Side-chain swaps in a minibinder against a Bacteroidota TonB family protein

The target, a TonB family protein or possibly one domain of it: MNKFQTISYRLIKALLTFTLLFSFVEATAQIPKEFDKYLQKTDTTNLYWQVDKNPSFKGGYESLVNFYQKHFIYPRDSRKNGIEGIVYVLFIVETNGEITNVVATNSVDGYLEKEAVKFIKKMPKWIPGEKDGRKVRVLNIQPVKFSLKD

The starting minibinder, 94 residues: MDDREMFALMLAQLGHQLKSGKDMSKEEALEFLEALEEAAENGTEQSKRRFEKFLQKHGDIQQAAAILMAAPDPDEREEELEEFIEDMREELRR

Structure prediction before any mutation:
């Protein structure tokens, strides 16, 4: 076997191995493993965590603030009992902007968790995220803060 | 999931967005980090309004707003945010 053919073959094999490994790692490393228990029965096809453009609330920050003012509810019993906290709500922003797979990821209080999930489900369609110039499904987190401080 | 782990994951996502260069230049990203730091450290109404104007100008930085809204009173998470800001500044200036 000619030495130049051997070197060229090994170079090609290394390039193919690198390309395959790079593609596999990118596809599997995009979603943090900490989210696995929330996605066990979720279709994760073309679902990303890190993208070129994150999904966003339509109308920007002012519209998001207005939505909070209009729709945020502090559960009466939780407020009366002084129960505070942040509920981190996980959801998917679909390629058409719809919100799916809404779940609370941490335990603060059952009523706060329920209200935070309801609050996110009331949201209108978001502007979808983008990767490589294409709309993609994006795993998103929205903290919902319940605070009694002025 | 632990609130500390979640906060770290949100910071990592923000870091990826700032490094991508697709939504803003490196100069704009550095300016954003300065505004974020000022809002987090000082907590004045003026510093928060400056940060909010930045968010309105760059409406696709939803995660940064979420991070500020999730930040409690200064404690352990303030140190994590400060470390993130310093690390990101160093990386963006390379």
């Amino acid at each position: 076997m000619n030495k130049f053919q051997t070197i060229s073959y090994r170079l090609i094999k290394a390039l193919l191995t690198f390309t395959l490994l790079f593609s596999f790692v990118e596809a599997t490393a995009q979603i943090p493993k900490e989210f696995d228990k929330y996605l066990q029965k979720t279709d994760t096809t073309n679902l990303y965590w890190q993208v070129d453009k994150n999904p966003s609330f339509k109308g920007g920050y002012e519209s998001l603030v207005n939505f909070y003012q209009k729709h945020f509810i502090y559960p009466r019993d939780s407020r009366k009992n002084g129960i505070e906290g942040i509920v981190y709500v996980l959801f998917i922003v679909e390629t058409n902007g719809e919100i799916t797979n809404v779940v609370a990821t941490n335990s603060v209080d059952g009523y706060l968790e329920k209200e935070a999930v309801k609050f996110i489900k009331k949201m209108p369609k978001w502007i979808p995220g983008e990767k490589d110039g294409r709309k993609v499904r994006v795993l998103n987190i929205q903290p919902v803060k319940f605070s009694l401080k002025d | 999931m632990d609130d500390r782990e979640m906060f770290a994951l949100m910071l990592a996502q923000l870091g990826h967005q700032l490094k991508s260069g697709k939504d803003m230049s490196k100069e704009e990203a550095l300016e954003f980090l300065e505004a974020l730091e000022e809002a987090a450290e000082n907590g004045t109404e003026q510093s928060k309004r400056r940060f909010e104007k930045f968010l309105q100008k760059h409406g696709d930085i939803q995660q940064a707003a979420a991070i500020l809204m999730a930040a409690p009173d200064p404690d352990e998470r303030e140190e994590e945010l400060e470390e993130f800001i310093e690390d990101m500044r160093e990386e963006l200036r390379r």

The site includes a target patch around P32, F35 and W49, strand residues Y88, I141 and P143, and a largely polar stretch from Q50 to E62. All structures and binding effects here are computed, and none is measured. Each variant is built on the best design so far, the incumbent.

The first variant is M1R/M6F/Q13E. Binder M1 rests on target E34 and F35, with backbone hydrogen bonds to Y38 and T105. On helix 1, M6 sits among target F35, Y88, T105 and I141, and Q13 hydrogen-bonds to the target's W49 backbone. Predicted affinity trails the incumbent's badly. No reliable pose emerges, though crowding around position 6 is one possible cause.

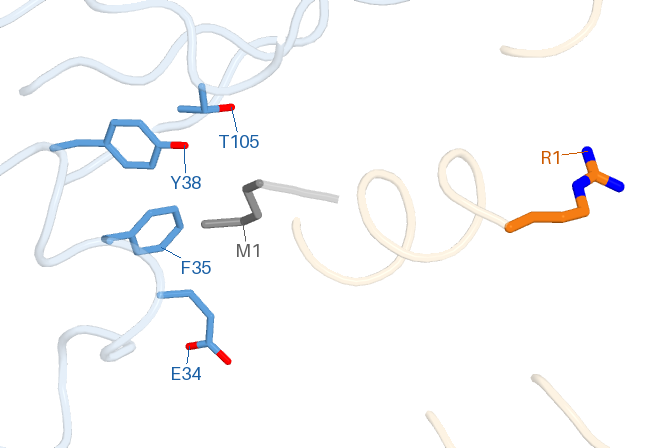
M1R overlaid on the earlier pose near target E34, F35, Y38 and T105, with the old side chain gray, the new orange and the target blue. Throughout, dashed lines are the polar contacts of just the one model drawn; the discussion ignores those that don't recur across predictions.

In D3E/L9V/L55K, the outgoing D3 hydrogen-bonds to target N106, L9 lies against target P32 and F35, and L55, on helix 3, meets target Y61. This likely makes a much looser binder. The pose shifts: E3 bonds to the target's I86 backbone, V9 moves to W49, and K55 leaves Y61. Losing two hydrophobic fits may explain it.

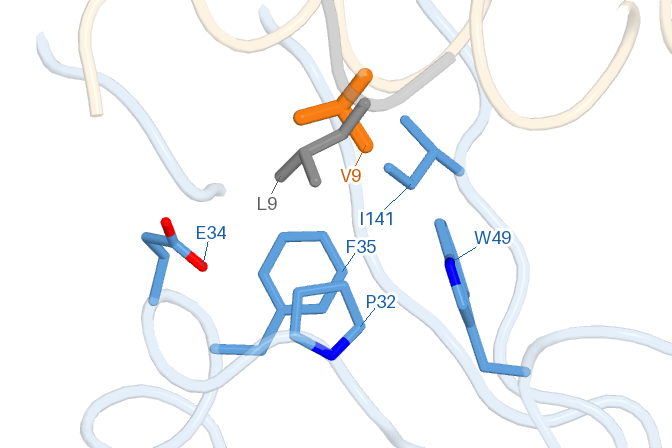
L9V with target P32, F35 and W49.

M6W/H16M/G59S changes the enclosed methionine, a histidine against target Q50 and V51, and a loop glycine grazing target S56. The target is expected to be bound far worse. The placement is uncertain, but tryptophan may be too bulky for the space M6 fills.

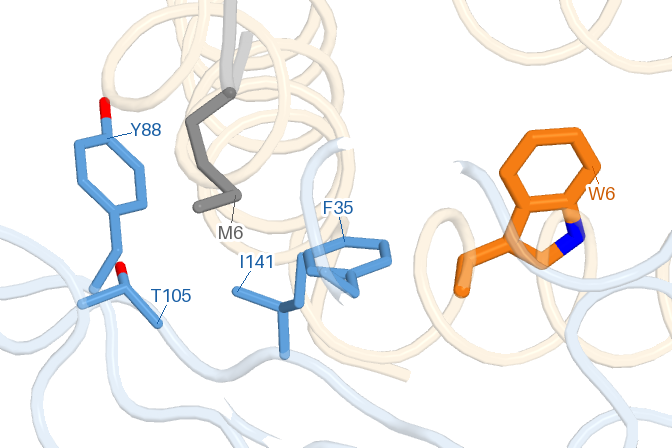
M6W overlaid on the earlier pose, with target F35, Y88, T105 and I141.

Q13Y/Q17N/D73Y replaces residues that hydrogen-bond to target W49 and N54 and form a salt bridge with target K149, respectively. Modelled affinity falls far below the incumbent's. There is no trustworthy pose, and any of those polar links could be at stake.

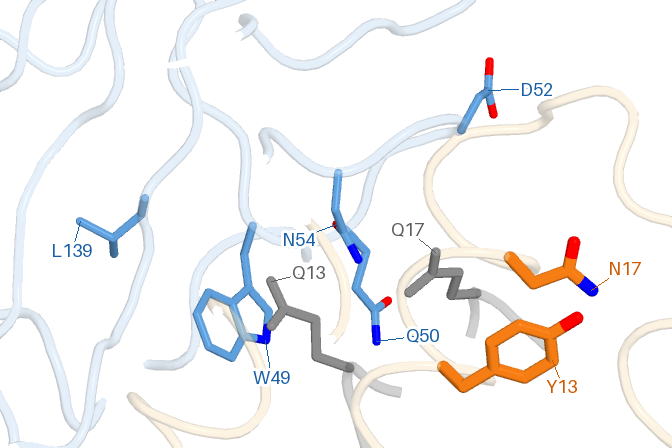
Q13Y and Q17N overlaid on the earlier pose, near target W49 and N54.

Q13Y/E52I/D73Q revisits two of those positions and replaces binder E52, which hydrogen-bonds to target Y61. The predicted result is a much looser binder, with no dependable pose. Tyrosine may not reproduce Q13's bond to the target backbone, although position 73 loses its charge both times too.

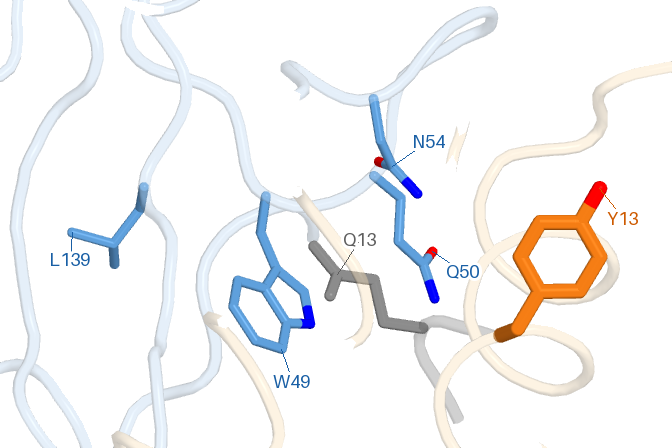
Q13Y overlaid on the earlier pose, with target W49, Q50, N54 and L139.

M1F/L9F/Q62G swaps both residues flanking M6 on target F35, plus Q62 of helix 4, which touches target S56. The target should be bound about as well as before, by prediction, so the incumbent stays. F9 extends to target W49 and I141, but F1 loses the backbone bonds and G62 has no steady partner. Gains and losses may cancel.

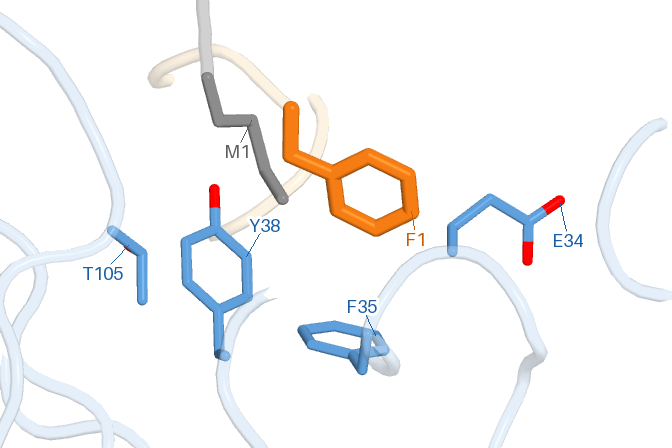
M1F with target E34, F35, Y38 and T105.

L9E/A65R/A66T alters the leucine on target P32 and F35 and two helix 4 alanines, which face target Y61 and P143. Computed affinity lags far behind the incumbent's. R65 hydrogen-bonds to Y61 and T66 keeps P143, but E9 puts an acid on a hydrophobic patch beside target E34. Repulsion plausibly contributes, and binder Q56 also loses target E62.

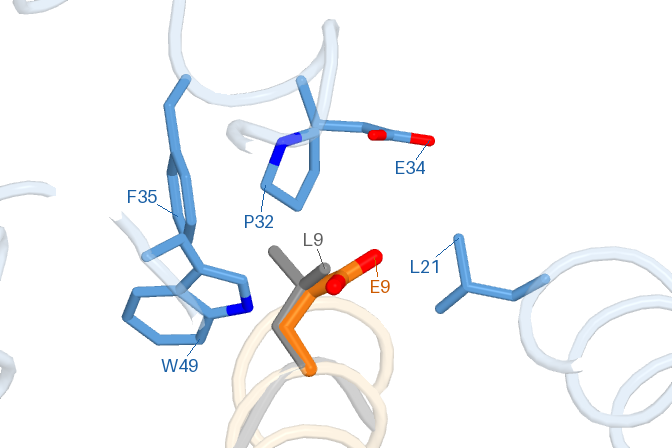
L9E near target P32, E34 and F35, with the old binder overlaid on the new pose.

M6Q/Q56R/A66E replaces the enclosed methionine, the glutamine bonded to the target's E62 backbone, and the alanine on target P143. This likely loosens binding greatly. With no credible pose, I can only suspect that polar groups suit the nonpolar surroundings of 6 and 66 poorly.

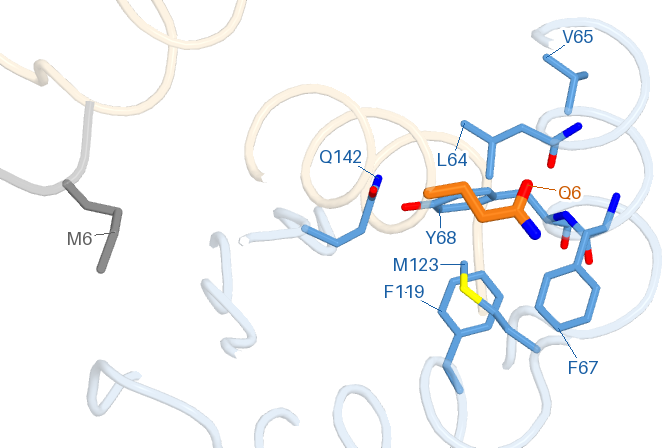
M6Q overlaid on the earlier pose, with target residues including L64, F67, Y68 and F119.

In L9R/S20A/D60L, L9 comes off target P32 and F35, while S20 only brushes target D52, and D60 target N54 and S56. Binding is predicted to be far worse. No convincing pose appears, but as with L9E, a charge replaces a hydrophobic contact.

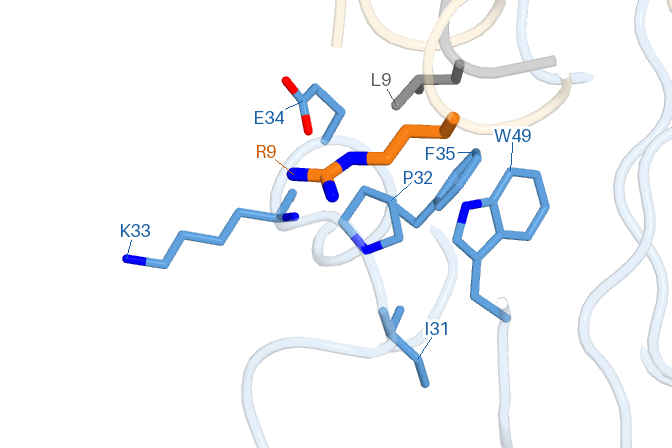
L9R overlaid on the earlier pose, near target P32, E34, F35 and W49.

L9I/M10K/G59E changes that leucine, the glycine near target S56, and M10, which covers target Y88, I141 and P143. Expected affinity trails the incumbent's. In a shifted pose, I9 trades target F35 for W49, E59 meets target G60, and K10 makes only glancing contact. Lysine's charge probably suits that nonpolar surface poorly.

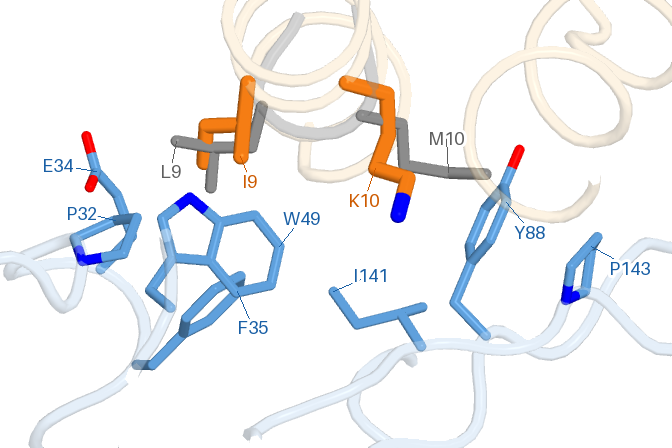
L9I and M10K with target P32, F35, W49, Y88, I141 and P143.

D3F/D60S/A66G removes the aspartate bonded to target N106, the loop aspartate skimming target N54 and S56, and the methyl on target P143. This likely makes a tighter binder, and it becomes the incumbent. S60 settles against target K53 and hydrogen-bonds to the N54 backbone, while F3 and G66 make little contact. Smaller residues may let the binder seat differently, though no swap is isolated.

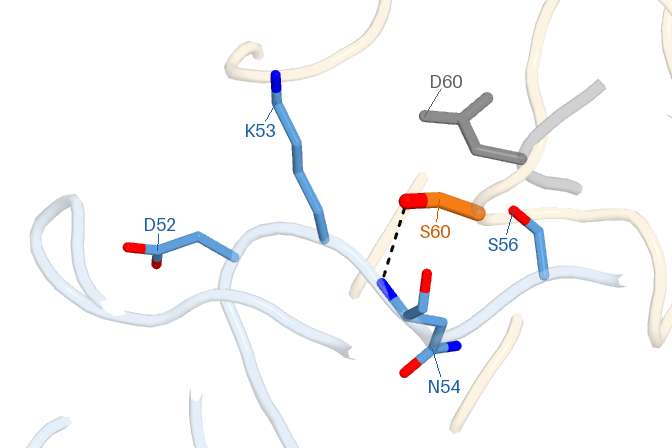
D60S with target D52, K53, N54 and S56.

Next is L9F/Q17E/Q63N. In this incumbent, L9 touches target P32, E34 and F35, Q17 skims target V51 through N54, and Q63 hydrogen-bonds to the target's I141 backbone. The target is predicted to be bound much worse, and no reliable pose emerges. L9F was tolerated earlier in different company, so an acid near target D52 is a reasonable suspect.

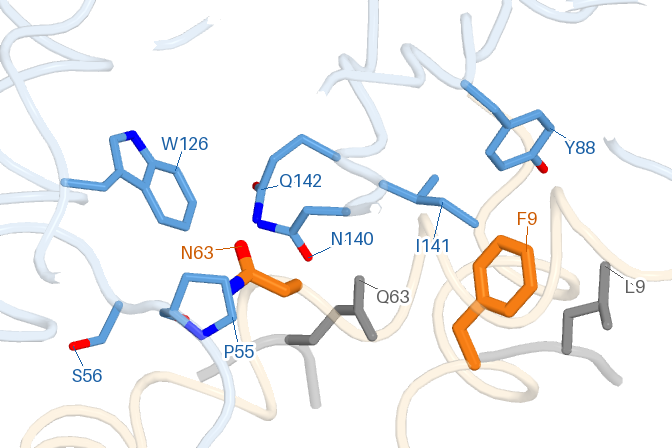
L9F and Q63N overlaid on the earlier pose, with target residues including N140 and I141.

M10L/Q17E/Q63N pairs the same glutamine swaps with one at M10, which currently lacks a steady contact. Modelled affinity is far below the incumbent's. The pose moves, L10 grazes the target, E17 bonds to target N54 and N63 to target N140. Binder Q56 loses its bonds to the target backbone at G59, Y61 and E62, which may outweigh those gains.

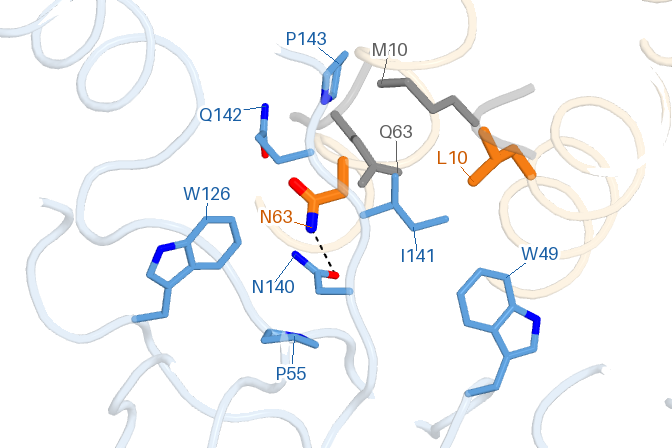
Q63N and M10L with target W49, W126, N140 and I141.

S60G/Q62H/M69I replaces the serine on target K53 and N54, a glutamine now bonded to the target's F57 backbone, and a methionine on target K145. This likely makes a far looser binder. Without a dependable pose, disrupted backbone bonds are only a guess.

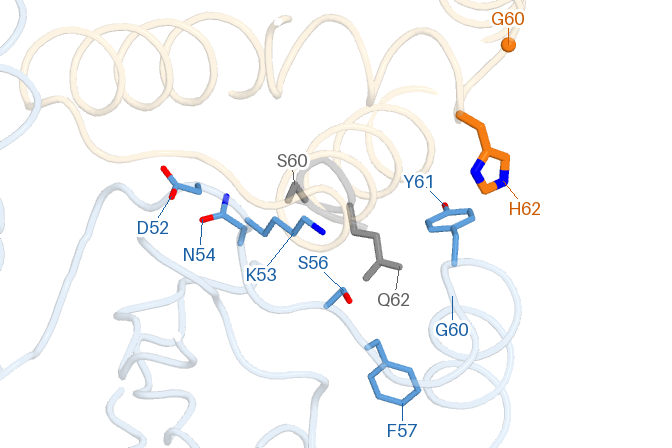
Q62H and S60G overlaid on the earlier pose, near target K53, N54, S56 and F57.

F3D/A12G/Q63N changes residues that graze target Y88, graze target Q50, and bond to the target's I141 backbone, respectively. The target is predicted to be bound better, making this the incumbent. D3 regains target N106, M6 returns to target F35, and M10 to target Y88 and I141, while G12 and N63 hardly touch. The aspartate may help seat helix 1. Q63N is evidently tolerable here, which adds suspicion to Q17E in the earlier pair.

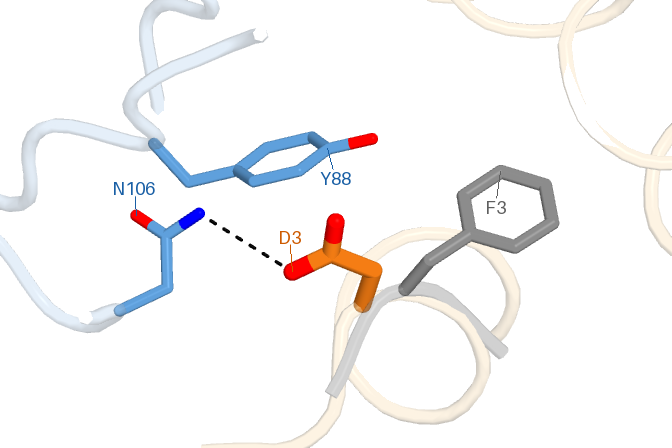
F3D with target Y88 and N106.

The best design overall carries A12G/D60S/Q63N/A66G, with D3 restored, and is predicted to bind far better than the start: MDDREMFALMLGQLGHQLKSGKDMSKEEALEFLEALEEAAENGTEQSKRRFEKFLQKHGSIQNAAGILMAAPDPDEREEELEEFIEDMREELRR

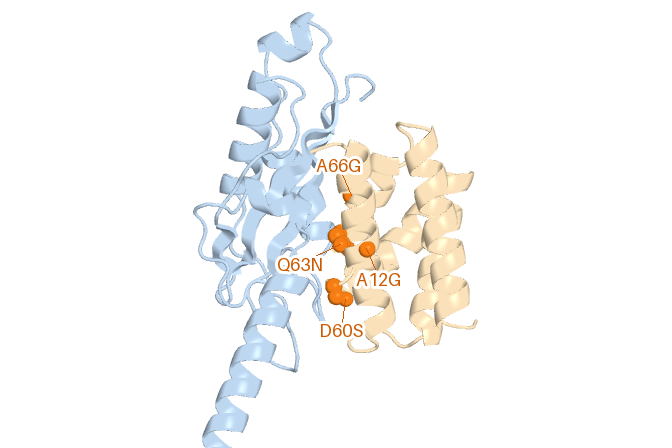
The final complex, target pale blue and binder pale orange, with side chains that differ from the start as orange spheres.

The predictions favor hydrophobic side chains on helix 1: methionine at 6 and 10 over target Y88 and I141, and leucine, or possibly phenylalanine, at 9 against target P32 and F35. Around these, they favor D3 for target N106, M1 near target Y38 and T105, and glutamines at 13, 17 and 56 to hydrogen-bond with target backbone. Binder E52, L55 and A65 cover target Y61, and small residues appear to suit 60 and 66.

They disfavor charges at 9 and 10, aromatics or glutamine at 6, glutamate at 17, and the replacements tried for Q13. Since every variant combines swaps, each of these preferences remains an inference.